# Mutating a minibinder against a Basidiomycota thiamine-binding protein domain-containing protein

Target sequence: MYCCADFCLIPFGSFSLNPDNSSVADELAVVQRILAETRLTHKLNGHGTELEGEWDAVTSAVKSCHQALHDLGVHRICSDIRISTRIDKASGDGANAAKVKAVEDILRK

Starting minibinder: GAAEYETFTFNGLSASDSSSVIEFLRMARARAAARIGLADDDDDLILTRDENNNVTVRLSKSADPYLYSRLKSRILSLLDFLDDDDDDDN

Folding the sequences together gives this model.
């Protein structure tokens, strides 16, 4: 299932090896590096990070961002996440077409 | 008027956590406004921090009803998130 997401990931707890004011920029850089490796369409904007693709790939990418920051010593992470899906128009390769074909097969009966 | 605000307070924060609270809520304001095509307006959610890293959040009661509801949900969720950490301290 193709989805569009946007998220804002905020770390809590001072536990970085270098916990200064630049740690927010360092954490954002980690997120962008993880997203670049996924090859998913993504965009940093003024209110968070936009991400889109297949559902499992998108949700795994967000999880990977959390895991990468926890691996760096971030104790707690609070994320604000919005995910949207639709079936009334084609949004990705094969998912919409498969659903339309399933409905067409039902109607032939 | 403009003085109709609902007030929430985050206390007992470290310096870095007080910065994270402000960033979380500032982004929540921007994200909620973007969802309905409004400009991000500082007067919808006013964030101030004192010398002890206490954060005061003033939510405008005259804001767009969607913004008010969404932002109040985010404030209460964040208070609960941080309070859960304090409740584990016996």

All structures and outcomes here came from comparing computed models, not from measurements.

## The binder's first helix and its neighbors

The S16H+M27L mutant looked like a wash in the predictions. Binder S16 had only grazed target S14, whereas histidine lay against target P11, V24 and E27, hydrogen-bonding to E27. Leucine kept methionine's contacts with target C8 and H47, but binder R31 lost some packing and a hydrogen bond, perhaps offsetting the gains. The starting design remained the reference, the design to beat.

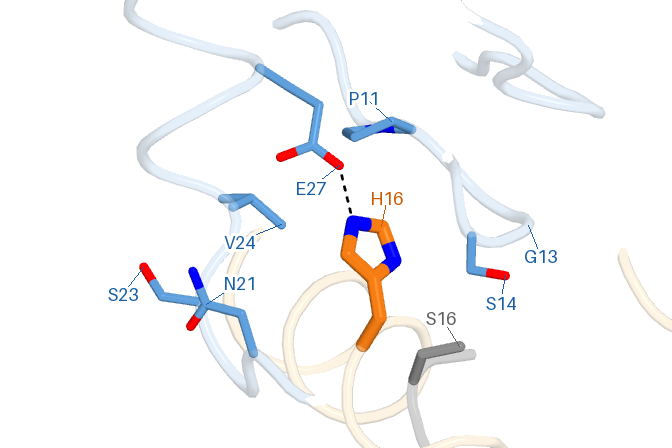
S16H, with the old side chain gray, the new one orange, and target residues including P11, V24 and E27 blue. The close-ups each come from a single predicted structure, whose polar contacts are dashed; only those that persist from model to model count as bonds in the text.

The R31N+L78W variant showed greatly reduced predicted binding. Binder R31 had formed salt bridges with target D6 and D80, and L78 had rested on target F12. The mutant could not be placed reliably, but short, neutral asparagine cannot form those bridges, and tryptophan may have been too bulky.

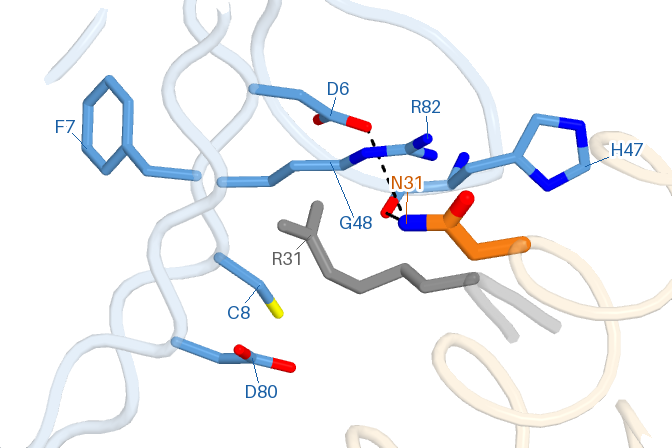
R31N among target D6, H47 and D80.

With S20R+M27N, predicted affinity improved greatly. Binder S20 had touched target F12 and hydrogen-bonded to the P11 backbone. Arginine kept both contacts, reached target I10 and V24, and added hydrogen bonds to target S16 and the backbone of N18, N21 and S23. Asparagine, like methionine, sat against target C8 and H47. Arginine's reach into this loop was the likelier cause, although neither mutation was tried alone. This mutant became the reference.

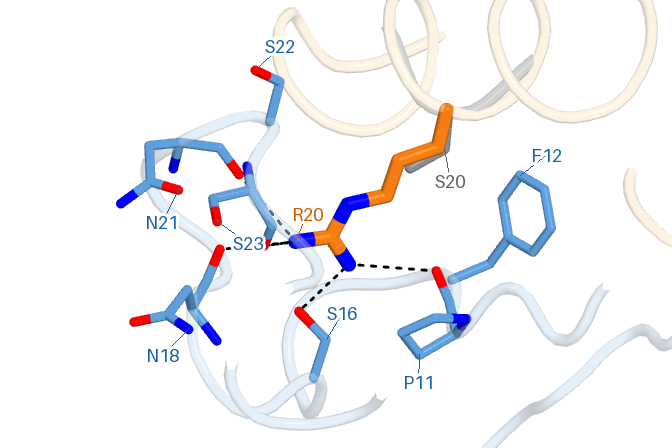
S20R near target P11, N18, N21 and S23, with the old binder laid onto the new pose.

A28N+L78W was a probable impairment, and a large one. Binder A28 had brushed target D80, and L78 had lain against target F12 and C78; the mutant had no dependable pose. Both mutants containing L78W fared badly, suggesting crowding by the large ring, though the partner mutations could also have been responsible.

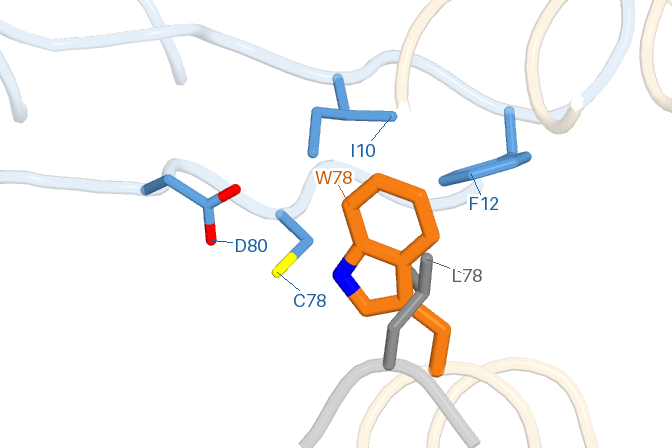
L78W beside target I10, F12 and C78.

## Around target I10, F12 and H47

D17N+L82V was computed to be strongly unfavorable. Binder D17 had touched target F12 and hydrogen-bonded to the G13 backbone, but asparagine only skimmed them. The shorter valine lost L82's contact with target F12. Loosening the cover on that aromatic ring from both helices plausibly explained the drop.

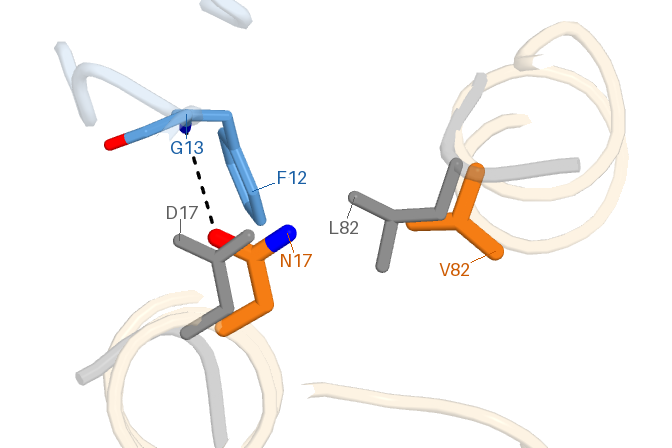
D17N+L82V beside target F12 and G13.

The E23I+L82W mutant looked like a step backward in the model. Binder E23 had leaned on target I10, which isoleucine scarcely reached, while tryptophan kept position 82 against target F12. Binder S16 also lost its hydrogen bond to the target N21 backbone. A more hydrophobic side chain need not pack better, and glutamate's length may have mattered here.

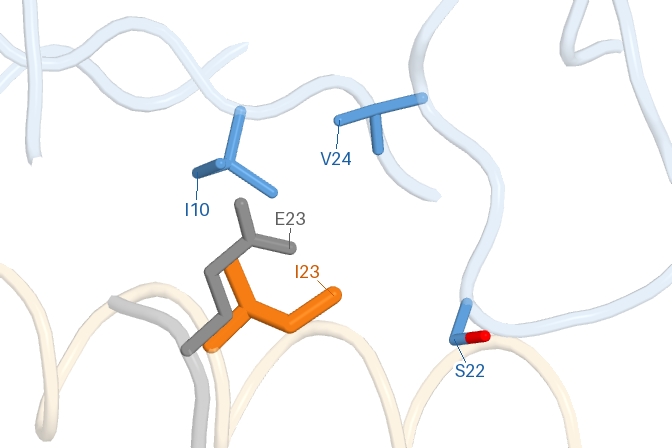
E23I near target I10, S22 and V24.

The N27R+G37A variant showed reduced predicted binding. Arginine met target C8 and H47 as asparagine had, and binder position 37 made no lasting target contact before or after. Binder E23 slipped off target I10, and binder R70 came close to the similarly charged target R82. Those shifts, or the loss of a flexible loop glycine, may have outweighed a new salt bridge from binder R35 to target D6.

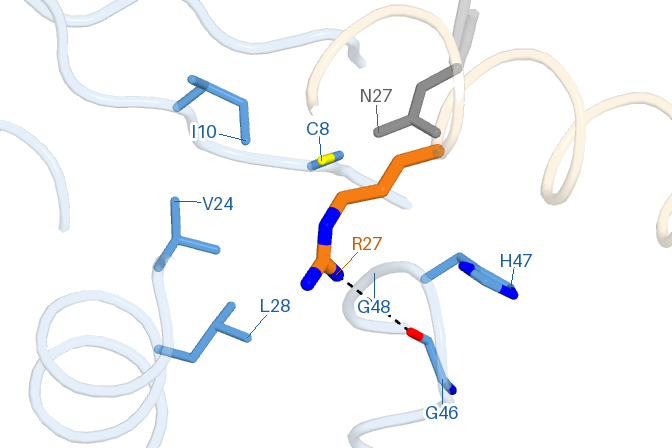
N27R near target C8, I10 and H47.

## The target's G13–S23 loop, R76 and H47

With S16L+L82M, predicted affinity was about the same, and the reference stood. Leucine traded serine's hydrogen bond to the target N21 backbone for packing against target S22, while binder R20 lost several loop hydrogen bonds and gained another. Methionine preserved the contact with target F12, apparently a tolerable substitute for leucine.

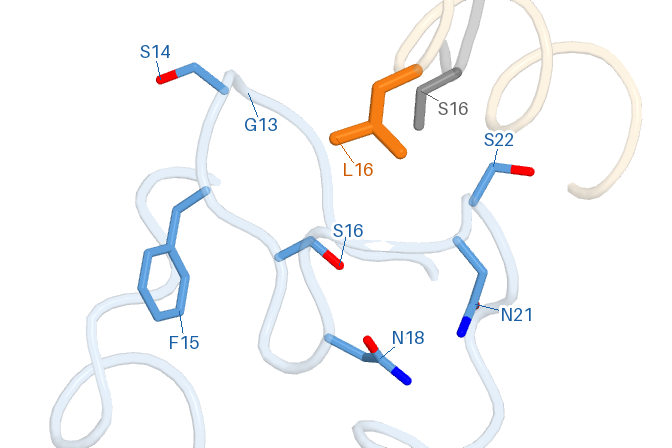
S16L beside target N21 and S22.

F81M+D85W was a probable impairment. Binder F81 had spanned target F12, R76, I77 and C78, and methionine no longer reached I77. Tryptophan lay against target G13, H75 and R76 but gave up D85's salt bridge to R76. The added bulk seemingly could not make up for the lost ring and charge pair.

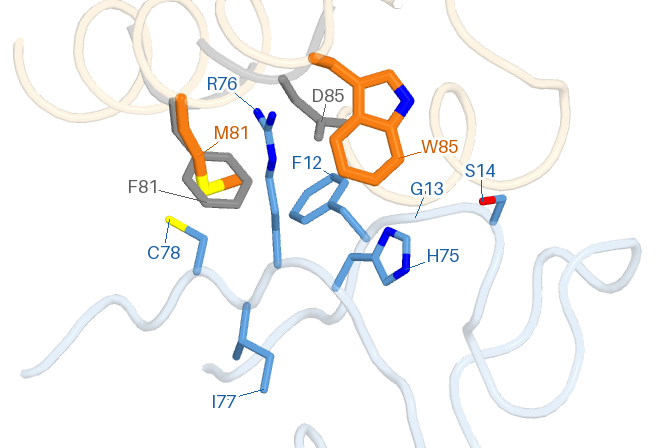
F81M+D85W near target F12, H75, R76 and I77.

S16K+A30H came out as favorable in the predictions. Where serine had bonded to the target N21 backbone, lysine lay along N21 and hydrogen-bonded to the backbone of target G13, S14 and F15; its amino group is well suited to a cluster of carbonyl oxygens. Histidine kept alanine's contact with target H47 and added a hydrogen bond to it. Either mutation could have supplied the gain, which came despite binder R20 losing some loop bonds. Both were carried into the new reference.

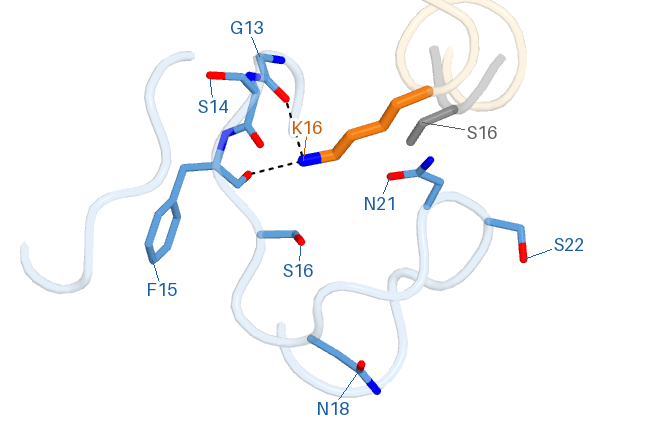
S16K beside target G13, S14, F15 and N21.

The K16S+N27L mutant looked like a long step backward in the model. It removed the lysine that held the target G13–F15 backbone and the asparagine beside target C8 and H47. No trustworthy pose emerged, so the new contacts could not explain the result.

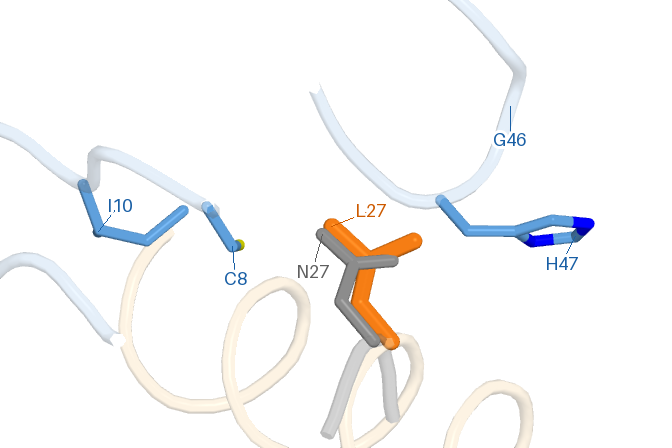
N27L near target C8, I10 and H47.

## The target's strands and adjoining loops

The D17Y+F81L variant showed weaker predicted binding. Tyrosine retained aspartate's contacts with target F12 and G13 and added a backbone hydrogen bond, but neighboring binder K16 lost its bonds to target G13 and F15. Leucine, unlike F81, missed target I77. A gain at one position may thus have been paid for at the next.

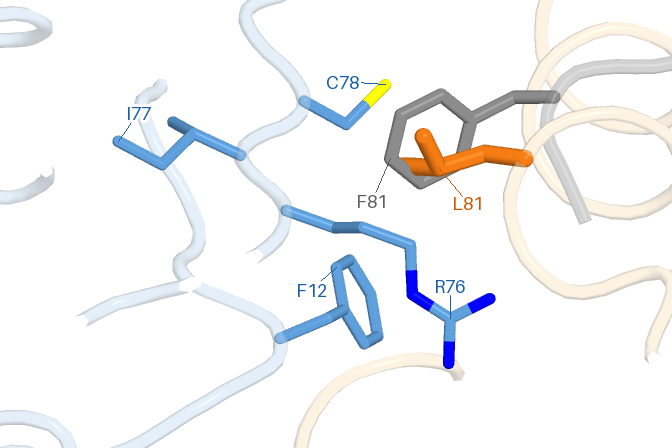
F81L beside target F12, R76, I77 and C78.

With R20I+R74N, predicted affinity fell sharply. Binder R20 had combined packing against target I10, F12 and V24 with hydrogen bonds to the P11 and S23 backbone, which isoleucine's side chain cannot make. Binder R74 had formed a salt bridge with target D80, which requires a charge that asparagine lacks. The mutant's placement was uncertain, and either loss could have been decisive.

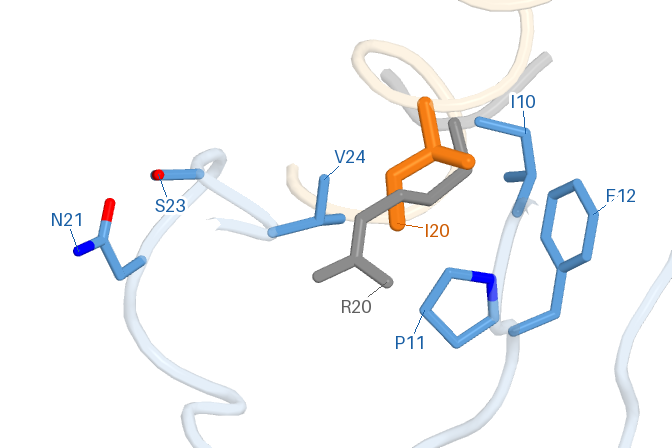
R20I among target I10, P11, F12, S23 and V24.

K16S+N27M was a probable impairment, and a severe one. Serine replaced lysine's loop bonds with no stable target contact, while methionine kept asparagine's contacts with target C8 and H47. Binder R31 and R70 also lost hydrogen bonds to target R82 and I81, respectively. Releasing the loop was a plausible cause, but a preference for asparagine at position 27 fitted the results too.

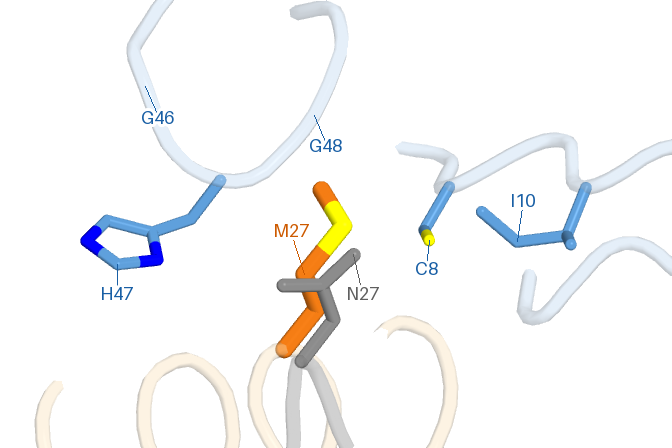
N27M near target C8, G46 and H47.

H30M+F81M was modelled as highly unfavorable. Binder M30 still touched target H47 but lacked histidine's hydrogen bond. Binder M81 stayed against target F12 and C78 but lost the ring's packing against R76 and I77. Every mutant that replaced F81 lost the I77 contact and fared worse, suggesting a role for the ring, though each carried another mutation.

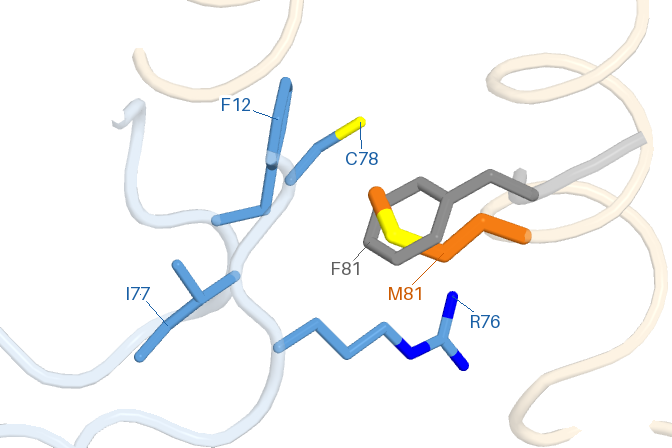
F81M beside target F12, R76, I77 and C78.

The K16S+R70H mutant looked like a setback in the predictions. Serine bonded to the target P19 backbone in place of lysine's hold on G13–F15, and binder R20 regained several loop bonds. Histidine hardly reached target D80, whereas R70 had formed a salt bridge with it, bonded to the target I81 backbone and touched R82. The rearranged loop contacts apparently did not cover these losses.

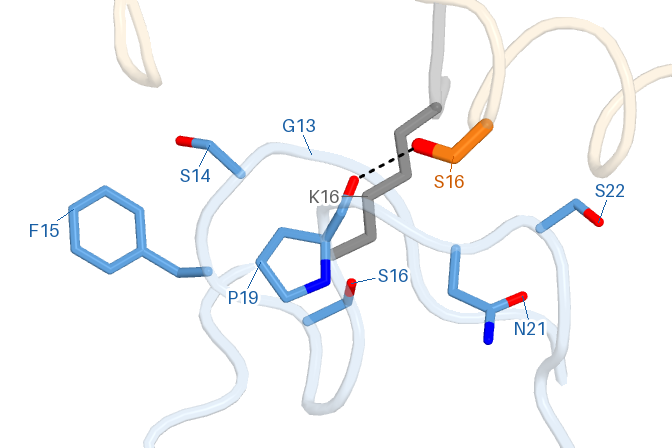
K16S near target G13, F15, P19 and N21.

## The whole interface

The best design carried S16K+S20R+M27N+A30H. It ranked far above the start, and its interface was predicted with confidence.

Final minibinder: GAAEYETFTFNGLSAKDSSRVIEFLRNARHRAAARIGLADDDDDLILTRDENNNVTVRLSKSADPYLYSRLKSRILSLLDFLDDDDDDDN

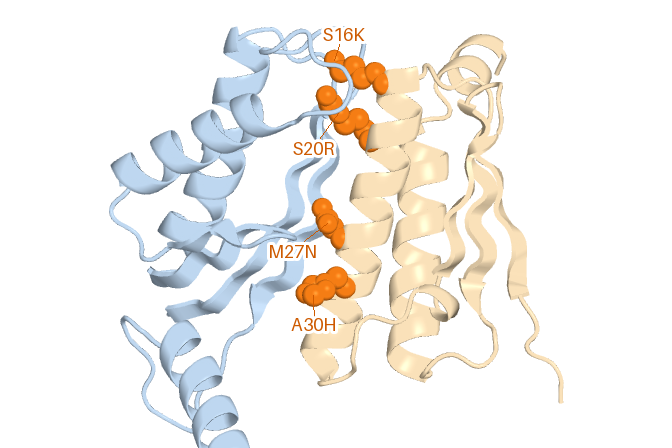
The final complex, with the target pale blue, the binder pale orange and the side chains changed from the start as orange spheres.

The predictions favored a hydrophobic center surrounded by long polar side chains, although paired mutations left each position's role an inference. At the center, binder F24, L78, F81 and L82 covered the patch formed by target I10, F12 and C78. Phenylalanine was preferred at 81 and leucine at 78, while 82 accepted leucine or methionine.

Around that patch, the models favored lysine at binder position 16 and arginine at 20 to hydrogen-bond with the backbone in and beside the target's loop, supported by aspartate at 17 and glutamate at 23. Beside target H47, the best pairing was asparagine at 27 and histidine at 30, though the contacts did not reveal what asparagine contributed. Binder arginines at 31, 70 and 74 complemented the acidic target D80, with R31 also reaching D6, and a binder aspartate at 84 or 85 paired with target R76.

The changes to avoid, by these predictions, were shortening those basic side chains, replacing the F81 ring, putting tryptophan at 78, and trading the rim's charges and hydrogen bonds for hydrophobic bulk.